User: The target is a YbaK/aminoacyl-tRNA synthetase-associated domain-containing protein from Nanoarchaeota. Its site mixes greasy side chains with charged ones beside an exposed strand edge. How can an 87-residue minibinder cover the nonpolar surface while accommodating the polar groups?

Target sequence: MFLSKNKDTLEDYLKRNNIPHEFILYDDVSTSEKASEIAPKEKIGKTIVFLNEKGEPIIILLRAIYRVNQKKLAKLLGFRDLRLAQPEEVKKFTGYEVGGVSPFDINHIIYIDKDLINEDDVYVGGGDKNHLLKVKMEDIVKNNKIIVIDVPKKSEVP

Starting binder: DLEPPLALFFAIAKLVSEEAKLPYFVRLNNGRIKAVIPYKSMEEGEKMKRKLEEVIAEEAKKYGVEFKAKFKFEGGKLILRARQLPN

Backbone model:
């Protein structure tokens, strides 16, 4: 049985670790237009879970406006293959449901895209589909095991 | 103010993101920094090493601390390992 994580467990984690934060209620996280009304779209980060050919999770944090080039990413990291994790695999490896994955309280290395690492504040998954979490990038880095790479990207999402 | 290892990590990550011409990585784990920076020529590798040395010295002076930095050229890659020394 996997430990379930959500906005409430995330908030408890942030408080225990003295991480300054702001949760932002986000009525419809499925549309980038609604998110742009709450946060600058360039400062919104998404946490994507891939699996390599060995079934190991590869967790990528990058600006939400970008799409990952999975084939080039696999080559960059020295894997034969990368695929997007299925919803049950996301929950298995992170404890969060798809659409709510936060970079906090994850016991895996987080690969952060170089374009995002230099932001002061970022807006990331808030533990469920209805919350964004505003935090400092430095706190994401301080509270995780981090690798910075130049994530290969497709065209920007229109 | 940031803790010195975190501040150094950001300074290194910034420099490398601006200067590297090939895929690289910069890692931070428990205050220890590792950067792996491929180069096309030894001249480029040496230039990157000098720039990293300058960044490390600048951050050490800024925070009044000492960092231990080890550089290695191996297989067309510049490898840096850095950490704060106890005062």
């Amino acid at each position: 049985m996997f430990l379930s994580k959500n906005k409430d467990t995330l908030e408890d984690y942030l408080k225990r670790n003295n991480i300054p934060h702001e949760f932002i209620l986000y009525d419809d996280v499925s549309t980038s237009e609604k998110a742009s009304e709450i946060a600058p779209k360039e400062k919104i980060g998404k946490t994507i879970v891939f699996l390599n050919e060995k079934g190991e999770p590869i967790i990528i944090l990058l600006r939400a406006i970008y799409r990952v080039n999975q084939k080039k990413l696999a080559k960059l990291l020295g894997f034969r293959d990368l695929r997007l994790a299925q919803p049950e695999e996301v929950k298995k490896f992170t404890g969060y449901e798809v659409g709510g994955v936060s970079p906090f309280d994850i016991n895996h290395i987080i690969y952060i895209d170089k374009d995002l690492i230099n932001e002061d504040d970022v807006y990331v998954g808030g533990g469920d589909k209805n919350h964004l979490l505003k935090v400092k990038m430095e706190d994401i880095v301080k509270n995780n095991k981090i690798i910075v790479i130049d994530v290969p990207k497709k065209s920007e999402v229109p | 103010d940031l803790e010195p290892p975190l501040a150094l990590f950001f300074a290194i990550a910034k420099l490398v993101s601006e200067e590297a011409k090939l895929p690289y990585f910069v890692r931070l784990n428990n205050g220890r920094i590792k950067a792996v920076i491929p180069y096309k020529s030894m001249e480029e590798g040496e230039k990157m090493k000098r720039k990293l040395e300058e960044v490390i010295a600048e951050e050490a002076k800024k925070y009044g601390v000492e960092f231990k930095a080890k550089f290695k050229f191996e297989g067309g890659k510049l490898i840096l390992r850095a950490r704060q020394l106890p005062n």

Advisor: Every structure and effect here is computed, not measured, with outcomes resting on a structure prediction model's score for the interface.

The binder's first strand pairs with that edge, its Val26 and Leu28 making backbone hydrogen bonds to target Val148 and Ile146. Its first helix sets Leu6, Phe9 and Phe10 around target Val141. Each variant is compared with the incumbent, the best design so far.

User: What does Tyr24Gly do in the binder's first strand?

Advisor: It ranks lower. Tyr24 only grazes target Lys114, Val148, Ile149 and Asp150, yet the glycine variant cannot be placed reliably. Glycine's flexibility may weaken the pairing strand.

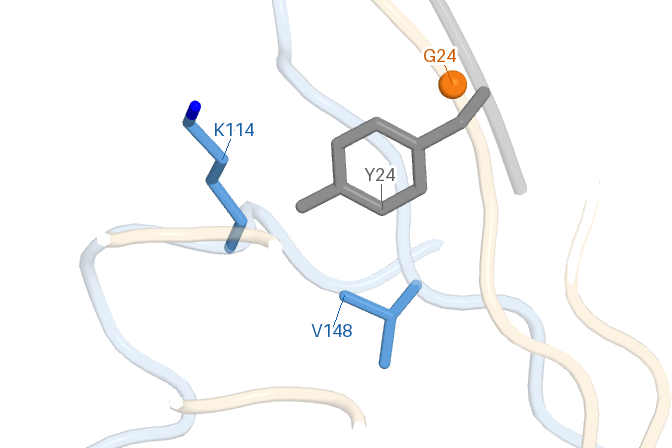
Tyr24Gly near target Lys114 and Val148, with the old side chain gray, the new residue orange and target residues blue. Each close-up shows one of several predicted models, with close polar atoms joined by dashes; some don't hold up in repeat predictions, and the text doesn't count them.

User: And Ser17Asn, in the first helix?

Advisor: Predicted affinity falls. Ser17 rests against target Lys114, whereas the variant has no dependable binding arrangement. Asparagine may be too bulky here, though that is an inference.

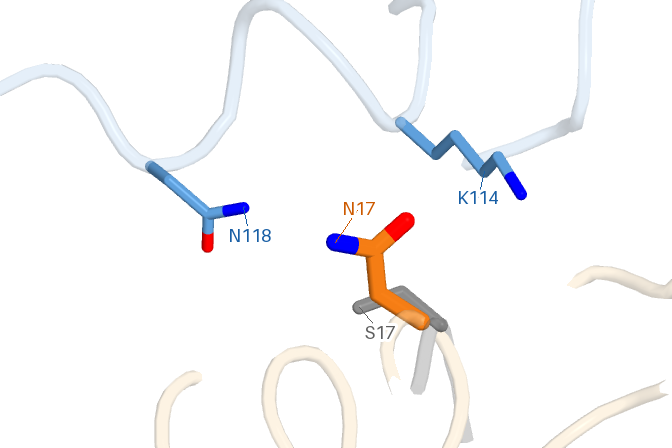
Ser17Asn beside target Lys114 and Asn118.

User: What about Leu6Val, in the same helix?

Advisor: This replacement is expected to hurt. Leu6 leans on target Val141, and with valine the docking is uncertain. A shorter, beta-branched side chain may both reach less well and suit the helix less.

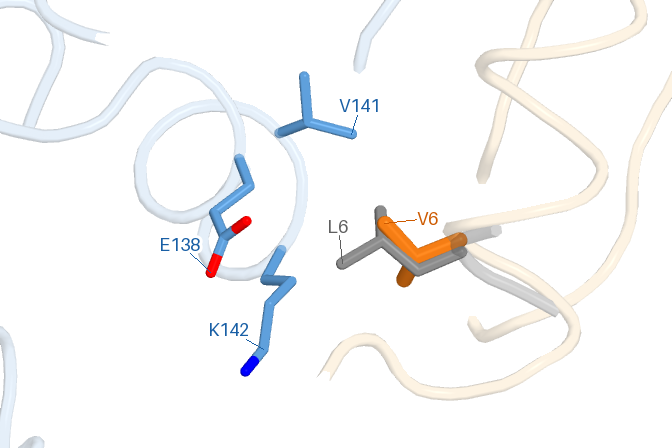
Leu6Val with target Glu138, Val141 and Lys142.

User: How do Val26Leu and Asn29Gln fare together on the first strand?

Advisor: The pair is inferior by the score. Binder Val26 hydrogen-bonds to target Val148 through its backbone, and binder Asn29 touches target Lys145. Both side chains grow longer, but without a trustworthy pose or separate variants, neither can be blamed.

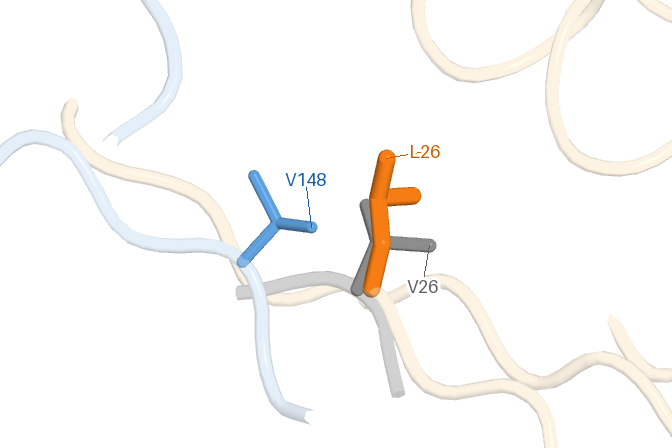
Val26Leu next to target Val148.

User: What about Glu3Asn in the opening loop, with Phe9Tyr in the helix?

Advisor: Predicted affinity decreases. Glu3 forms a salt bridge with target Lys142, and Phe9 covers target Val141 and Val148. The variant, whose placement is unresolved, removes a charge and adds a hydroxyl to a ring on a nonpolar patch. Either could be costly.

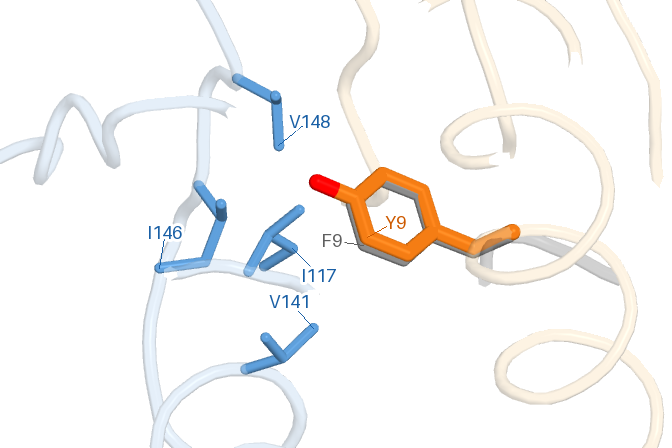
Phe9Tyr, with the variant laid onto the earlier design's pose, near target Ile117, Val141, Ile146 and Val148.

User: Suppose the helix takes Leu6Phe and Phe9Leu?

Advisor: That variant ranks lower, so the starting design remains the incumbent. Both original residues touch target Val141, and swapping them leaves no convincing pose. Since composition is unchanged, the placement of each shape probably matters.

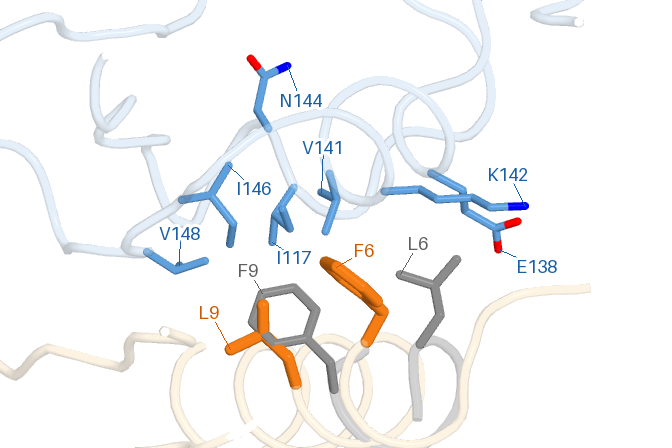
Leu6Phe and Phe9Leu amid target residues including Ile117, Glu138, Val141 and Val148.

User: What happens with Arg27Met and Asn29Glu on the first strand?

Advisor: Predicted affinity rises sharply, and both replacements enter the incumbent. Met27 lies on target Ile147 as arginine did, but offers an uncharged partner to that hydrocarbon side chain. Glu29 keeps the contact with target Lys145 and adds a salt bridge to it. Binder Phe25 also gains contacts with target Leu77 and Ile149. Both replacements make chemical sense, but their contributions cannot be separated.

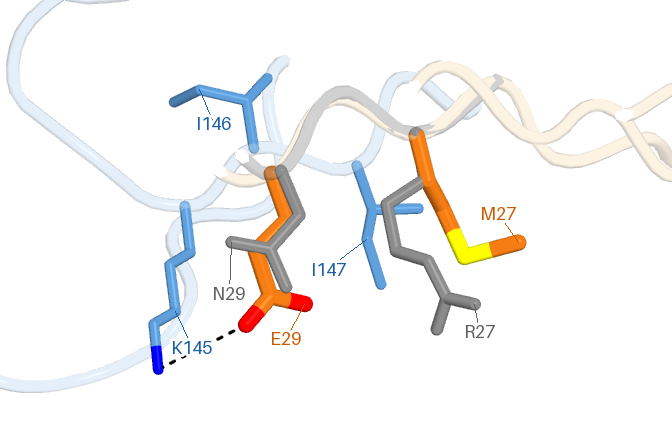
Arg27Met and Asn29Glu opposite target Lys145, Ile146 and Ile147.

User: How does Phe10Met in the helix compare?

Advisor: It is far inferior by the score. In the incumbent, Phe10 spans target Ile117, Met137, Glu138 and Val141, while methionine retains only Val141. Binder Tyr24 settles against target Lys114 without making up the loss. The broad ring apparently fills this patch as a slender chain cannot.

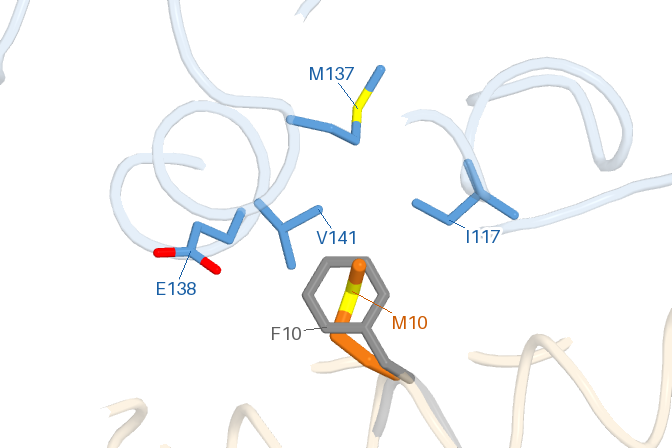
Phe10Met with target Ile117, Met137, Glu138 and Val141.

User: And Phe9Leu together with Phe10Leu?

Advisor: Predicted affinity falls steeply. The binder adopts a different pose, with Leu9 on target Ile147 and Leu10 on target Leu77, away from the patch around target Val141 that the rings occupy. This suggests that nonpolar character alone does not hold the helix in place.

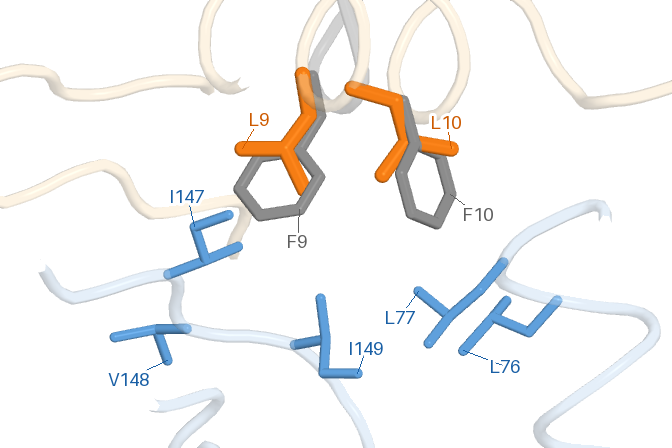
Phe9Leu and Phe10Leu, with the old binder laid onto the new pose, near target Leu76, Leu77, Ile147, Val148 and Ile149.

User: Back on the strand, what does Tyr24Arg do?

Advisor: It ranks far lower. Tyrosine's light contacts with target Lys114, Val148, Ile149 and Asp150 give way to an uncertain complex. Arginine could in principle pair with Asp150, but losing the ring or bringing positive charge near Lys114 may matter more.

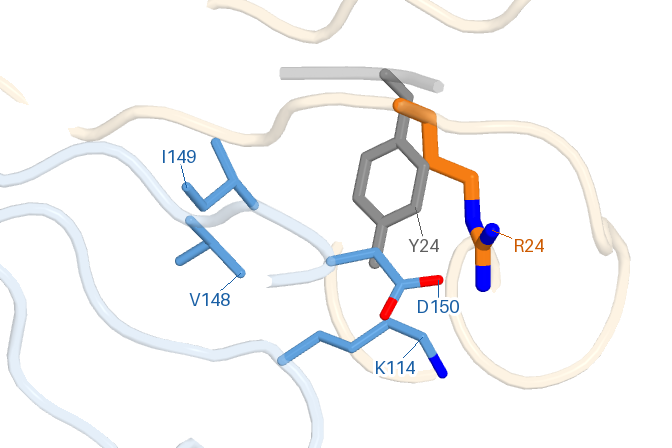
Tyr24Arg near target Lys114, Val148, Ile149 and Asp150.

User: What about Leu2Asn in the opening loop?

Advisor: It is expected to hurt. Leu2 lies against target Glu138, while asparagine finds no lasting partner, although binder Tyr24 gains contact with target Lys114. Leucine may cover the carbon portion of the glutamate better than a polar amide can.

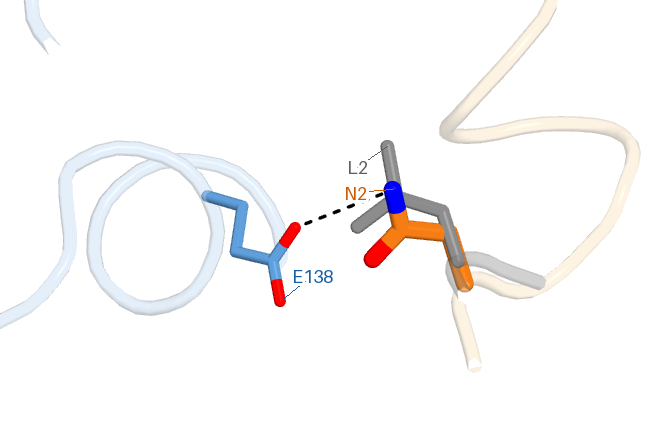
Leu2Asn beside target Glu138.

User: And Pro38Ala, in the binder's second strand?

Advisor: Predicted affinity increases, and Ala38 is carried forward. Neither residue makes a persistent target contact, so the contacts do not explain the result. Alanine restores a backbone NH and relaxes proline's constraint, which might benefit the binder's own sheet.

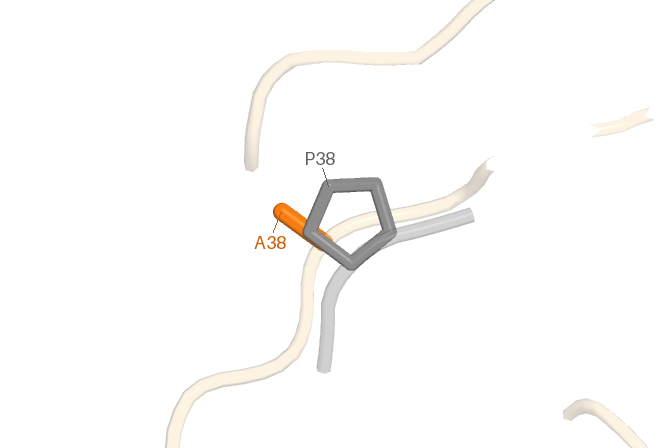
Pro38Ala, with no target residue close enough to be drawn.

User: What follows from Tyr24Phe with Leu28Tyr on the first strand?

Advisor: The variant is superior by the score and becomes the incumbent. Just before this change, Tyr24 rests on target Ile149 and Asp150; Phe24, lacking the hydroxyl, also engages target Lys114 and Val148. Tyr28 preserves the backbone hydrogen bond to target Ile146 and additionally reaches target Val141.

Elsewhere, binder Glu3 regains its salt bridge to target Lys142, while binder Leu6 and Phe9 pick up target Glu138 and Ile117, respectively. The whole interface seems to seat more closely, though neither replacement can take sole credit.

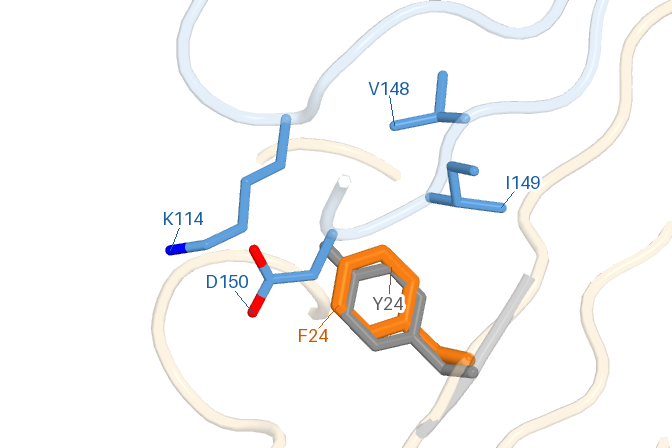
Tyr24Phe with target Lys114, Val148, Ile149 and Asp150.

User: How does Phe24Gln fare?

Advisor: Predicted affinity decreases. Glutamine merely brushes target Lys114, Val148 and Ile149 and loses Asp150, all of which phenylalanine lies against. A flexible polar chain appears to be a poor substitute for the flat ring.

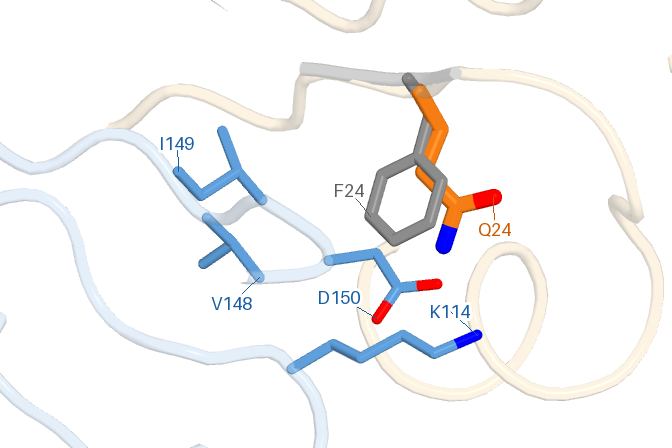
Phe24Gln among target Lys114, Val148, Ile149 and Asp150.

User: What about reversing a charge in the first helix with Lys14Glu?

Advisor: The ranking is essentially unchanged, and the incumbent keeps Lys14. Either residue only skims target Asn118, so the sign of this peripheral charge seems to matter little.

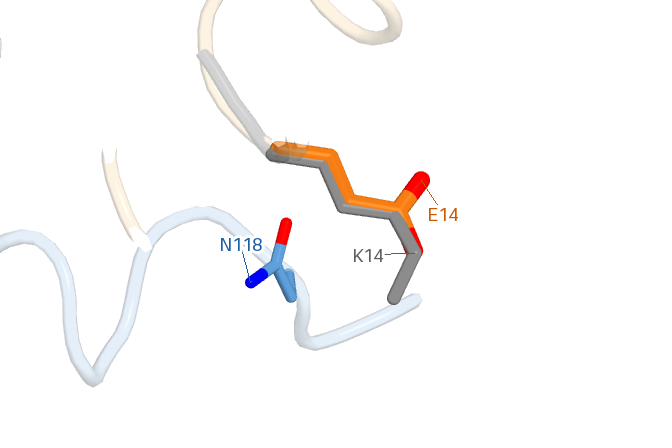
Lys14Glu near target Asn118.

User: And Pro23Ala, in the loop before the first strand, combined with Phe24Leu?

Advisor: Together they are expected to hurt greatly. Ala23 loses proline's contact with target Leu76, and Leu24 keeps only faint contact with target Val148 and Ile149. Neighbouring binder Phe25 also comes away from target Leu77 and Ile149. The rigid proline and the ring may position this whole segment, but their shares of the loss are unknown.

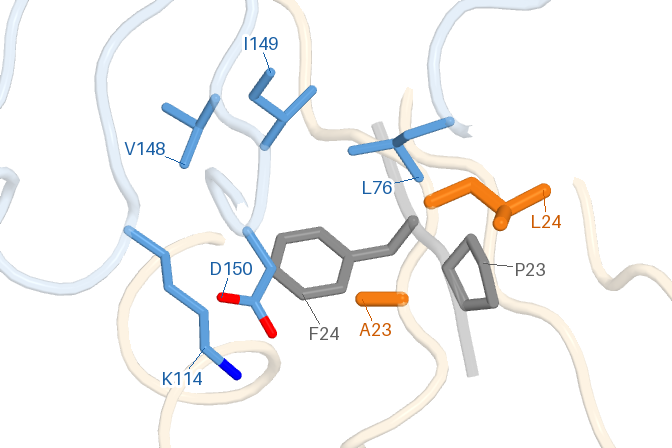
Pro23Ala and Phe24Leu with target Leu76, Lys114, Val148, Ile149 and Asp150.

User: Which design stands highest overall?

Advisor: The one carrying Tyr24Phe, Arg27Met, Leu28Tyr, Asn29Glu and Pro38Ala. It ranks far higher than the start, and its interface is predicted with confidence.

Final binder: DLEPPLALFFAIAKLVSEEAKLPFFVMYENGRIKAVIAYKSMEEGEKMKRKLEEVIAEEAKKYGVEFKAKFKFEGGKLILRARQLPN

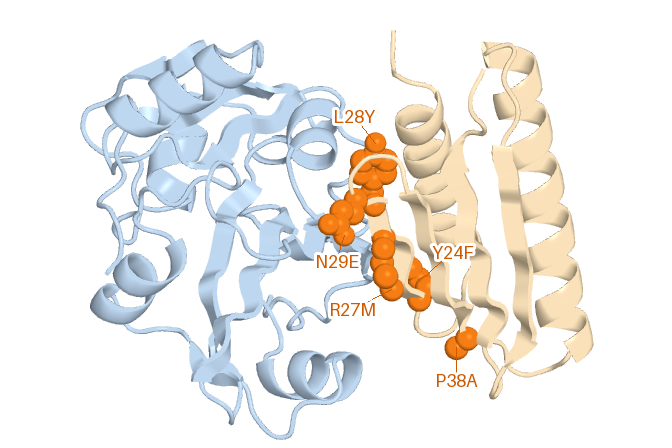
The whole final complex, with the target pale blue, the binder pale orange and side chains that differ from the start as orange spheres.

User: What does this target want from a binder?

Advisor: The predictions favor a strand whose positions 26 and 28 make backbone hydrogen bonds to target Val148 and Ile146. Along it, they favor an aromatic ring at 24, with Phe24 and Tyr28 supported as a pair. They also favor nonpolar Met27 over target Ile147 together with acidic Glu29 beside target Lys145. Binder Pro23 and Phe25 extend the cover to target Leu76 and Leu77.

On the helix, the preferred arrangement is Leu6, Phe9 and Phe10 around target Val141, with the clearest evidence for the ring at 10. Leucine suits binder position 2 and small serine suits 17, while 14 tolerates either charge. Away from the interface, alanine is preferred to proline at 38.

The predictions argue against glycine or flexible polar side chains at 24, trading the helix's rings for non-aromatic chains, shortening Leu6, and placing asparagine at 2 or 17.